# Editing an antibody Fv against a Helicobacter pylori nuclease domain protein

An isoleucine on a β-strand, flanked in the site by charged residues and glycine-containing loops, marked the surface studied here. The target was the Phage-Barnase-EndoU-ColicinE5/D-RelE like nuclease 3 domain-containing protein of Helicobacter pylori. All structures and outcomes were computed, so the effects are plausible predictions that no measurement has confirmed.

Target sequence: MIIEKASNKEVELLQDANLKHPEDVGASLNHEALNHIPKRHGVNSVNVRNGEIPITYEDIANYRDVVNNADEIIRSIGKGNKENITAFKQVNGYAVVVEQAVNRNSELVLKTMFKSNGDYKNNNAYKKFSSTGLNANAKVQP

Starting Fv: VH: EVTLKESGPALVKPTQTLTLTCTFSGFSLTERGVQIGWIRQPPGKALEWLANIYKKFPPQYNPSLKNRLTISKDTSKNQVVLTMTNMDPVDTATYYCARMLENPFDVWGQGTMVTVSS VL: DIQMTQSPSSLSASVGDRVTITCLASEDIDKYLAWYQQKPGKAPKLLIYAADKLQSGVPSRFSGSGSGTDYTLTISSLQPEDFATYYCQQSWDPPETFGGGTKVEIK

The predicted pose of the binder on its target:
């Protein structure tokens, strides 16, 4: 389900992605994400028992606010060689991380969301994607 | 018709640097989701992935060989180049370039046999 | 790294036989599995992608199945041109890794 248009930063990152409708990219949220995220990152999850701050359904409902106010947005190659956009937003002593997949219909589909203790630049996802991806807040490399 | 062809030396001496060129036609590196990868196969043995290159992204390398591999592209020439340093007889193999589209390598070059010996 | 364990390493079969080859991944690869056929002196040829989808131009006697860690290639009625080595490959998480191969020989 399309819930809003992609931000200007997201569209800029996707300029060379050769999408069907590059001027009209939508952000979408589906039932798969609503099942996956609480299972992996919710209050009863293994990740929270191991120290993650829980993700609530309210957090998921507001994920676009995280993306639209992120400190960095990185386009990268994720699992299954799928293109994704990962947003990192620092909130004092923790970071919120939002991962969206780029699909064939010019949609950014929410895949996962989690809260990570500490500075977002020390997060394993950031370290992986900053070295392998393209940043919106940094110069696009030629 | 989509085709890829590997070119480079058939014989390399130990410690030398191997440079292989993949020349392809029937598609462009600008197309969505198109990667070029390099895979090698020692005689009688399994396939081993070496590297992938995709648009402006930093290249991906086999971590066991990362310090020895460099992959680059020339989109206007439809070419991808692999460089592998400090060659050793154990690196004797057939080297393939292949197009990766939607996760599988769907089209392969014919391969080029590289022998590393004195 | 995701390890791919392919079995059997070789098999002998007659024309017309049903042949089954298995591939086990060391972790869940979510159906990001491909099957290739390779004949001596030739490059691999893609047969199956996404675990169960037939590549264009591949005969319908080839099929794939599986999910999670367990995957199978089936040849429903073996033909003379099917005697080859078959490889599985995961593309879920780099490095891309291949199974050790299954050589299918004439009985």
């Amino acid at each position: 389900m399309i819930i809003e248009k992609a931000s200007n930063k997201e569209v800029e990152l996707l300029q060379d992605a050769n999408l069907k409708h590059p001027e009209d990219v939508g952000a979408s949220l589906n039932h798969e994400a609503l099942n996956h995220i609480p299972k992996r990152h919710g209050v009863n999850s293994v990740n929270v028992r191991n120290g993650e701050i829980p993700i609530t359904y309210e957090d998921i409902a507001n994920y676009r606010d995280v993306v639209n106010n992120a400190d960095e947005i990185i386009r990268s190659i994720g699992k299954g060689n799928k293109e994704n956009i990962t947003a990192f937003k620092q909130v004092n002593g923790y970071a919120v991380v939002v991962e969206q997949a780029v699909n064939r219909n010019s949609e950014l589909v929410l895949k996962t969301m989690f809260k990570s203790n500490g500075d977002y630049k020390n997060n394993n996802a950031y370290k992986k994607f900053s070295s392998t991806g393209l940043n919106a807040n940094a110069k696009v490399q030629p | 018709e989509v085709t890829l062809k590997e070119s480079g030396p058939a014989l390399v001496k130990p410690t030398q640097t191997l440079t292989l060129t993949c020349t392809f036609s029937g598609f462009s590196l600008t197309e969505r989701g198109v990667q070029i990868g390099w895979i090698r196969q020692p005689p009688g043995k399994a396939l081993e992935w070496l590297a992938n290159i995709y648009k402006k992204f930093p290249p991906q390398y086999n971590p066991s060989l990362k310090n020895r591999l460099t992959i680059s592209k020339d989109t206007s020439k439809n070419q991808v180049v692999l460089t592998m340093t400090n060659m050793d007889p154990v690196d004797t193999a057939t080297y393939y370039c292949a197009r990766m589209l939607e996760n599988p390598f769907d089209v392969w070059g014919q391969g080029t046999m590289v022998t590393v010996s004195s | 790294d995701i390890q791919m364990t392919q079995s059997p390493s070789s098999l002998s079969a007659s024309v017309g036989d049903r042949v089954t080859i298995t591939c086990l991944a060391s972790e869940d690869i979510d159906k990001y599995l491909a099957w290739y056929q390779q004949k001596p002196g030739k490059a691999p040829k893609l047969l199956i992608y996404a675990a169960d989808k037939l590549q264009s131009g591949v005969p319908s006697r080839f099929s794939g199945s599986g999910s999670g860690t367990d995957y199978t290639l089936t040849i429903s009625s073996l033909q003379p041109e099917d005697f080859a080595t078959y490889y599985c490959q995961q593309s879920w998480d780099p490095p891309e890794t291949f199974g050790g191969g299954t050589k299918v020989e004439i009985k």

Binder residues are prefixed HC (heavy chain) or LC (light chain) and numbered sequentially along each chain; unprefixed residues belong to the target. Each variant was compared with its parent, the best design so far.

In the starting model, HC Tyr54 and HC Phe57 of CDR-H2 both lay against that isoleucine, Ile77. In CDR-L3, LC Trp92 and LC Asp93 engaged Lys79 further along the strand.

## HC p.Asn103Gln

HC p.Asn103Gln was scored, and the predicted verdict was neutral. The CDR-H3 asparagine had hydrogen-bonded to the Gly80 backbone, whereas the longer glutamine only grazed Asn81. HC Arg32 gained a bond to the Ala17 backbone, which may have offset the loss. The edit was not kept.

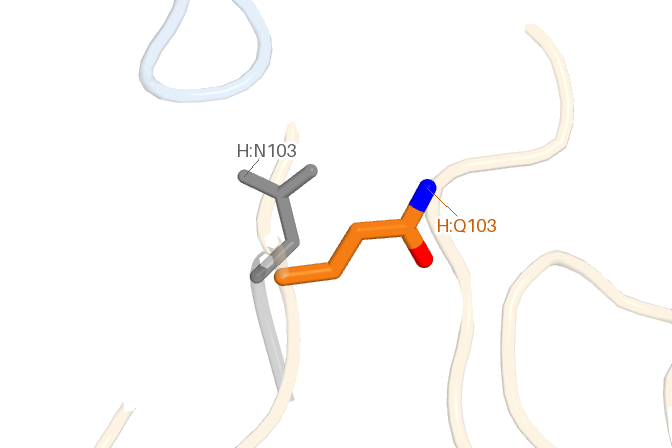
HC p.Asn103Gln, with the old side chain (gray) overlaid on the new pose (side chain orange) and no target residue, blue in other close-ups, near enough to draw. Here and below, any dashes link polar atoms that lie close in one sampled model; only those that persist from model to model count as bonds in the text.

## HC p.Thr30Arg and HC p.Gln35Tyr

Following HC p.Thr30Arg and HC p.Gln35Tyr, the Fv was predicted to bind more strongly. Both edits lay in CDR-H1. HC position 30 merely brushed Asn18 before and after. HC Gln35 had scarcely reached Asn81, but the tyrosine packed against Ile77 and Asn81 and hydrogen-bonded to the Asn81 backbone, while HC Met100 also closed on Asn81. A ring tipped with a hydroxyl plausibly suited this partly nonpolar surface, although neither edit was tested alone. Both were carried forward.

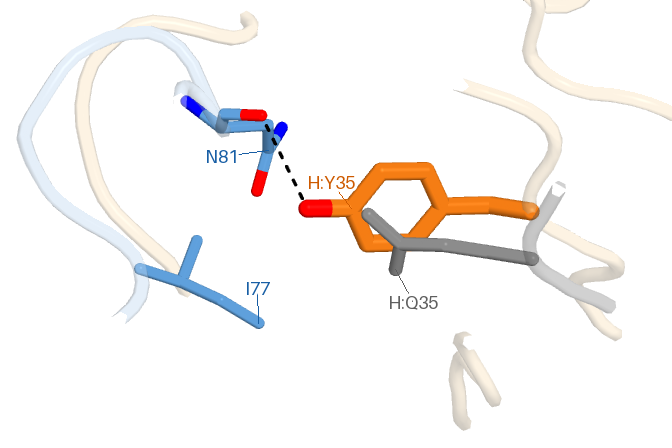
HC p.Gln35Tyr with target Ile77 and Asn81.

## HC p.Tyr35Gln and HC p.Phe57Pro

Against the parent, the variant combining HC p.Tyr35Gln and HC p.Phe57Pro was judged far worse in predicted binding. It removed the new tyrosine and the ring that had covered Arg75, Ser76, Ile77, Glu83 and Leu134. Proline may also have distorted CDR-H2, but the complex could not be modelled reliably, and the two effects were inseparable. The parent was retained.

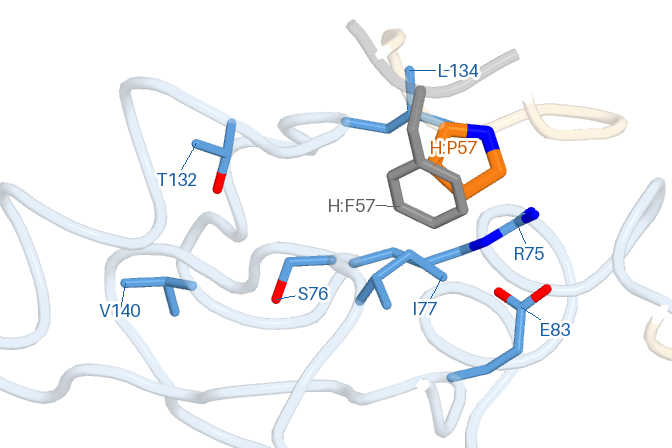
HC p.Phe57Pro with target residues including Arg75, Ile77, Glu83 and Leu134.

## LC p.Ser91Asp

LC p.Ser91Asp seemed to do little to modelled binding. The CDR-L3 serine had skimmed Gly80 and Asn81. The aspartate bonded to Asn81 through its own backbone, which suggested no particular role for the added charge, and LC Tyr32 lost its packing against Lys82. The edit was dropped.

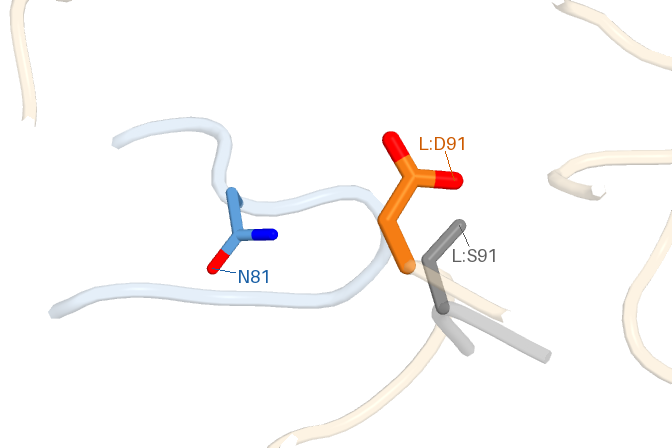
LC p.Ser91Asp with target Asn81.

## LC p.Trp92Gln

Scoring LC p.Trp92Gln returned a neutral prediction. Glutamine preserved both the packing against Lys79 and the main-chain hydrogen bond with Gly80, so neither apparently required an indole ring. LC Asp93 lost its salt bridge and packing with Lys79, while LC Tyr32 gained contact with that lysine. Tryptophan stayed.

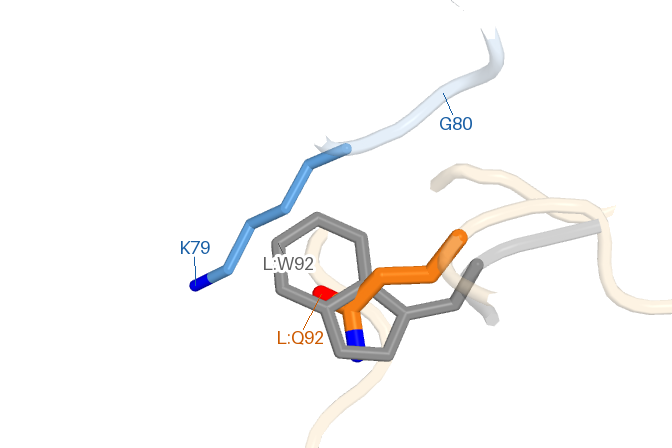
LC p.Trp92Gln with target Lys79 and Gly80.

## HC p.Tyr35Arg and LC p.Asp93Ile

With HC p.Tyr35Arg and LC p.Asp93Ile, the Fv was expected to bind about as strongly as before. The arginine still rested against Asn81, without the tyrosine's hydrogen bond or Ile77 contact. The isoleucine packed against Lys79 but could not replace the salt bridges to Lys79 and Lys128. New packing elsewhere, including HC Lys55 against Asp16, may have compensated. Neither edit was kept.

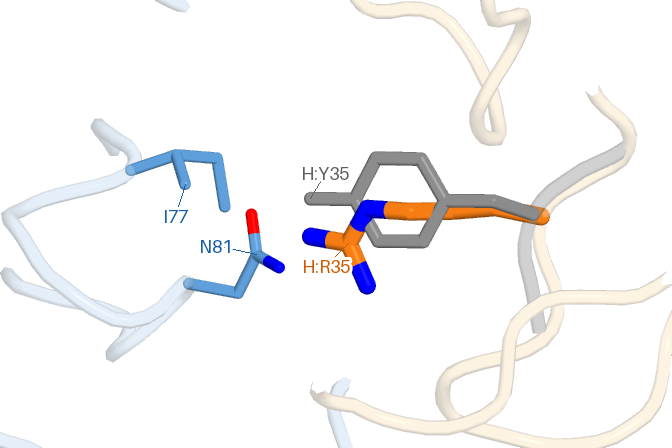
HC p.Tyr35Arg with target Ile77 and Asn81, the old binder overlaid on the new pose.

## LC p.Asp93Asn and LC p.Pro94Arg

The variant carrying LC p.Asp93Asn and LC p.Pro94Arg was judged far worse than the parent in computed binding. The Fv shifted on the target. LC Asn93 bonded to the Asn68 backbone in place of the aspartate's salt bridges. LC Arg94, replacing a proline near Asn81, bonded to the backbones of Lys5 and Ala6, close to the like charge of Lys5. Losing proline's rigidity while making CDR-L3 more positive may have disfavored its original place beside Lys79. Both edits were discarded.

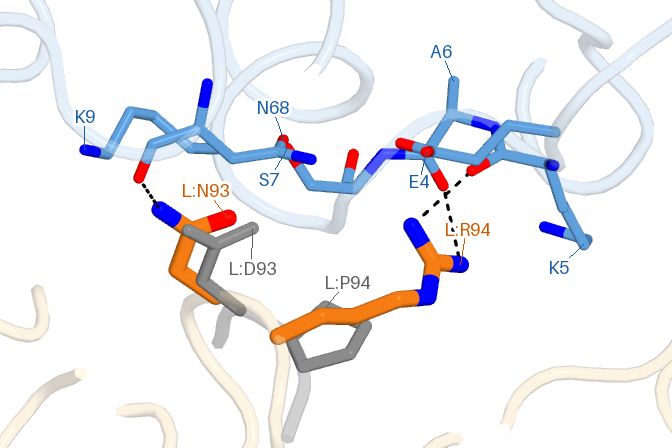
LC p.Asp93Asn and LC p.Pro94Arg with target residues including Lys5, Ala6 and Asn68, the old binder overlaid on the new pose.

## HC p.Asn103Gly

HC p.Asn103Gly appeared to leave predicted binding about the same. In this parent the asparagine only brushed Gly80 and Asn81, and glycine made no lasting contact. Together with the glutamine result, this suggested that the side chain contributed little. HC Tyr35 also lost its Ile77 contact. The parent stood.

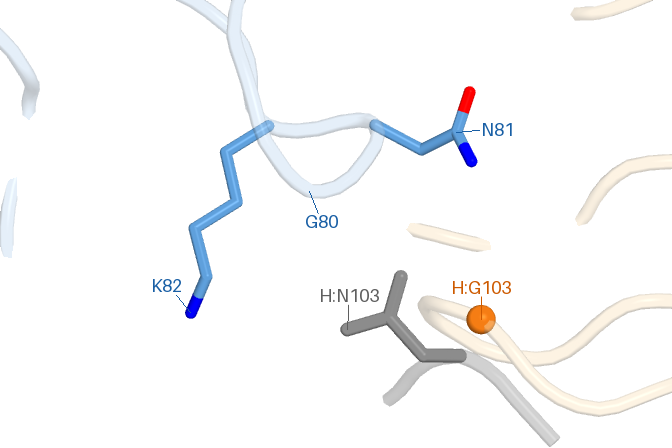
HC p.Asn103Gly with target Gly80, Asn81 and Lys82.

## HC p.Phe57Leu

HC p.Phe57Leu was scored as a predicted gain. Leucine kept the contacts with Arg75, Ser76, Ile77 and Leu134 and exchanged Glu83 for Gly133. A smaller, branched hydrophobic group may have fitted better between strand and loop. Elsewhere, HC Arg32 moved from one positive neighbor, Arg104, to another, Lys20, HC Lys55 settled against Asp16, and HC Tyr35 left Ile77. This variant became the parent.

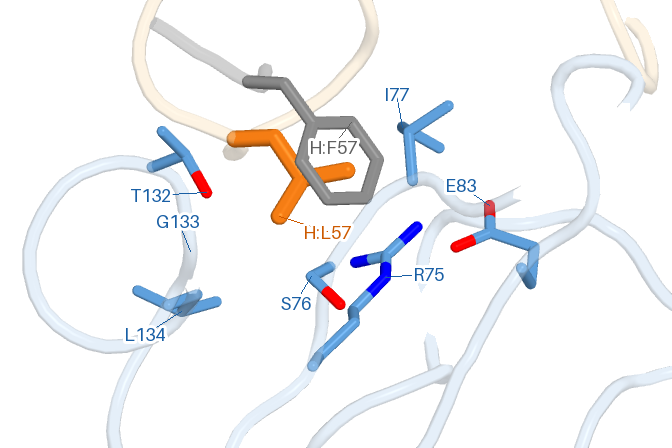
HC p.Phe57Leu with target residues including Arg75, Ser76, Ile77, Gly133 and Leu134.

## HC p.Lys55Tyr

Following HC p.Lys55Tyr, the Fv was predicted to bind far more weakly. The CDR-H2 lysine had lain against Asp16 and bonded to its backbone, whereas tyrosine found no stable partner. The bond from HC Tyr54 to Glu83 also disappeared. A flexible, positive side chain probably suited this acidic spot better than a rigid ring. Lysine was retained.

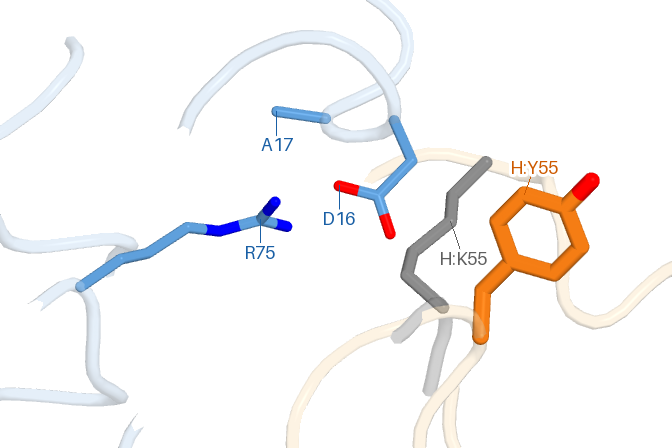
HC p.Lys55Tyr with target Asp16, Ala17 and Arg75.

## HC p.Arg32Glu and HC p.Lys56Gly

Compared with the parent, the variant with HC p.Arg32Glu and HC p.Lys56Gly was judged worse in modelled binding. The glutamate kept the Asn18 contact and traded Lys20 for Leu19, ending a like-charge pairing. The glycine, however, gave up the lysine's packing against Asp16 and Leu134 and its backbone bond to Asp16, and HC Tyr54 disengaged from Glu83. These losses may have outweighed any electrostatic relief, though neither edit was isolated. Neither was adopted.

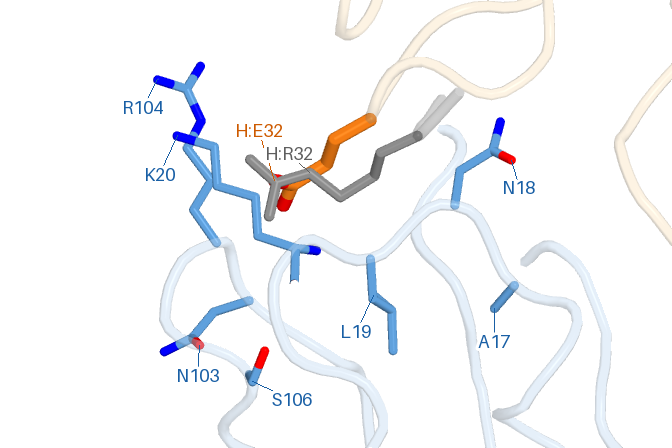
HC p.Arg32Glu with target residues including Asn18, Leu19, Lys20 and Arg104.

## LC p.Asp93Tyr

LC p.Asp93Tyr seemed to hurt predicted binding. Tyrosine still packed against Lys79 but formed no salt bridge. Charge loss alone was an incomplete explanation, because isoleucine had been tolerated here in an earlier paired variant. The ring's bulk may have mattered, as may the loss of hydrogen bonds from HC Arg30 to Asn18 and HC Lys55 to Asp16. Aspartate stayed.

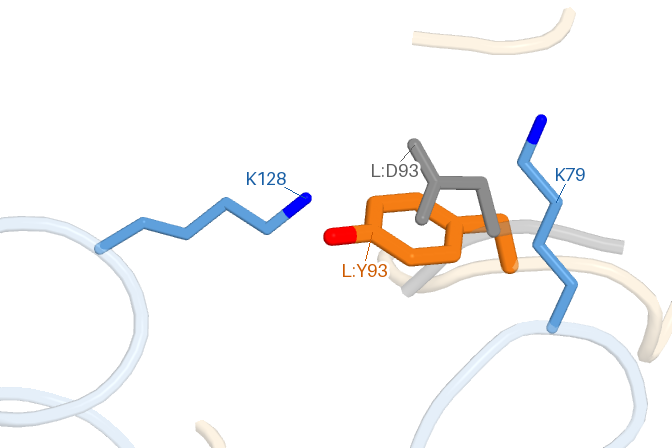
LC p.Asp93Tyr with target Lys79 and Lys128.

## HC p.Leu57Lys

For HC p.Leu57Lys, the predicted verdict was a large loss. No dependable binding arrangement emerged, so new contacts could not be assigned. Leucine had sat against Ile77, Leu134 and Arg75, where lysine would presumably place a charge among nonpolar groups and beside another positive residue. The edit was rejected.

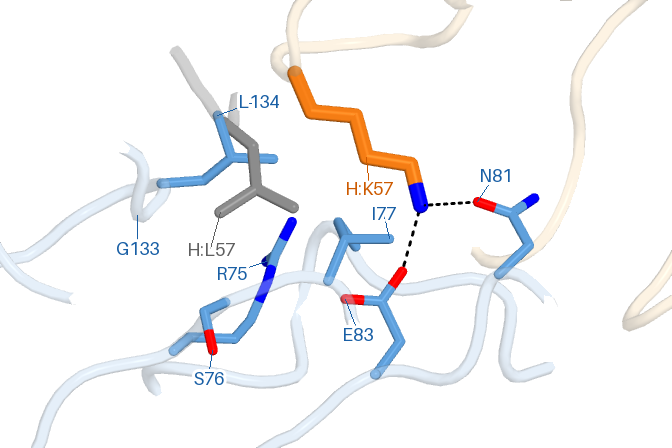
HC p.Leu57Lys with target residues including Arg75, Ile77 and Leu134.

## HC p.Lys56Arg

Following HC p.Lys56Arg, the Fv was predicted to bind more strongly. Arginine retained the lysine's contacts with Asp16 and Leu134. It added salt bridges to Glu12 and Asp16, hydrogen bonds to the backbones of helical Glu12 and Leu13, and packing against Gln15 and Val140. Its broad guanidinium group can donate hydrogen bonds in several directions, which probably outweighed the nearby like charge of Arg75 and the lost bond from HC Lys55 to Asp16. The edit was kept.

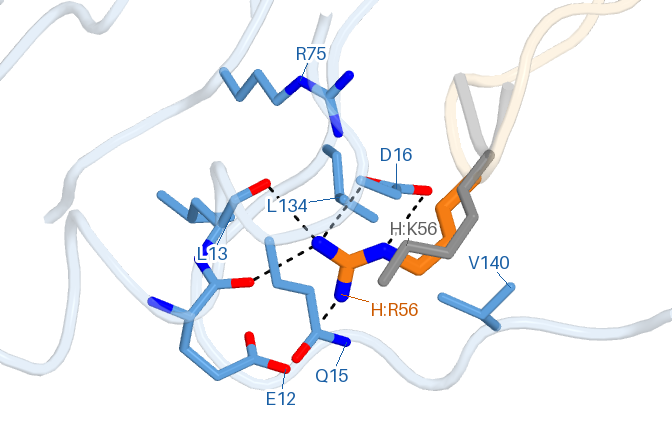
HC p.Lys56Arg with target Glu12, Leu13, Gln15, Asp16, Arg75, Leu134 and Val140.

## Final design and target preferences

The best design carried HC p.Thr30Arg, HC p.Gln35Tyr, HC p.Lys56Arg and HC p.Phe57Leu. Its predicted binding was far better than that of the starting Fv, and its interface was modelled with confidence.

Final Fv: VH: EVTLKESGPALVKPTQTLTLTCTFSGFSLRERGVYIGWIRQPPGKALEWLANIYKRLPPQYNPSLKNRLTISKDTSKNQVVLTMTNMDPVDTATYYCARMLENPFDVWGQGTMVTVSS VL: DIQMTQSPSSLSASVGDRVTITCLASEDIDKYLAWYQQKPGKAPKLLIYAADKLQSGVPSRFSGSGSGTDYTLTISSLQPEDFATYYCQQSWDPPETFGGGTKVEIK

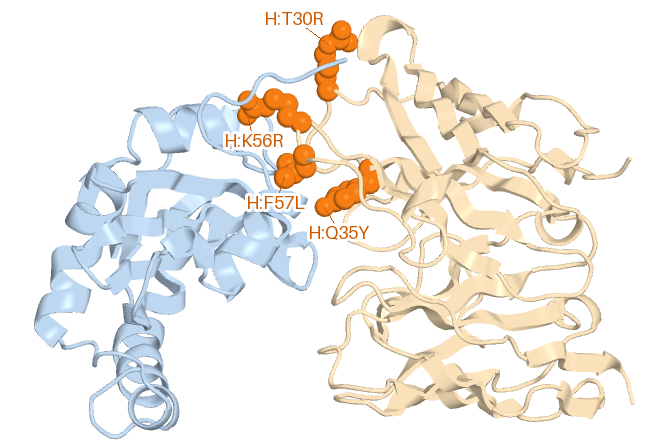
The final complex, with the target pale blue, the binder pale orange and side chains that differ from the start as orange spheres.

The predictions favored an interface carried by CDR-H2: arginine at HC 56 facing Glu12 and Asp16, a compact hydrophobic leucine at HC 57 against Ile77 and Leu134, and lysine at HC 55 beside Asp16. HC Tyr54 contacted Ile77 and Glu83 but was never varied. Around this core, they favored a large side chain reaching Asn81 from HC 35, on the evidence of paired edits only, and aspartate over tyrosine at LC 93 beside Lys79. HC 103, LC 91 and LC 92 tolerated the replacements tried.

The predictions argued against lysine at HC 57 and tyrosine at HC 55. Proline at HC 57, glycine at HC 56 and a more positive CDR-L3 at LC 93 and LC 94 also looked unfavorable, although each was tested only within a pair of edits.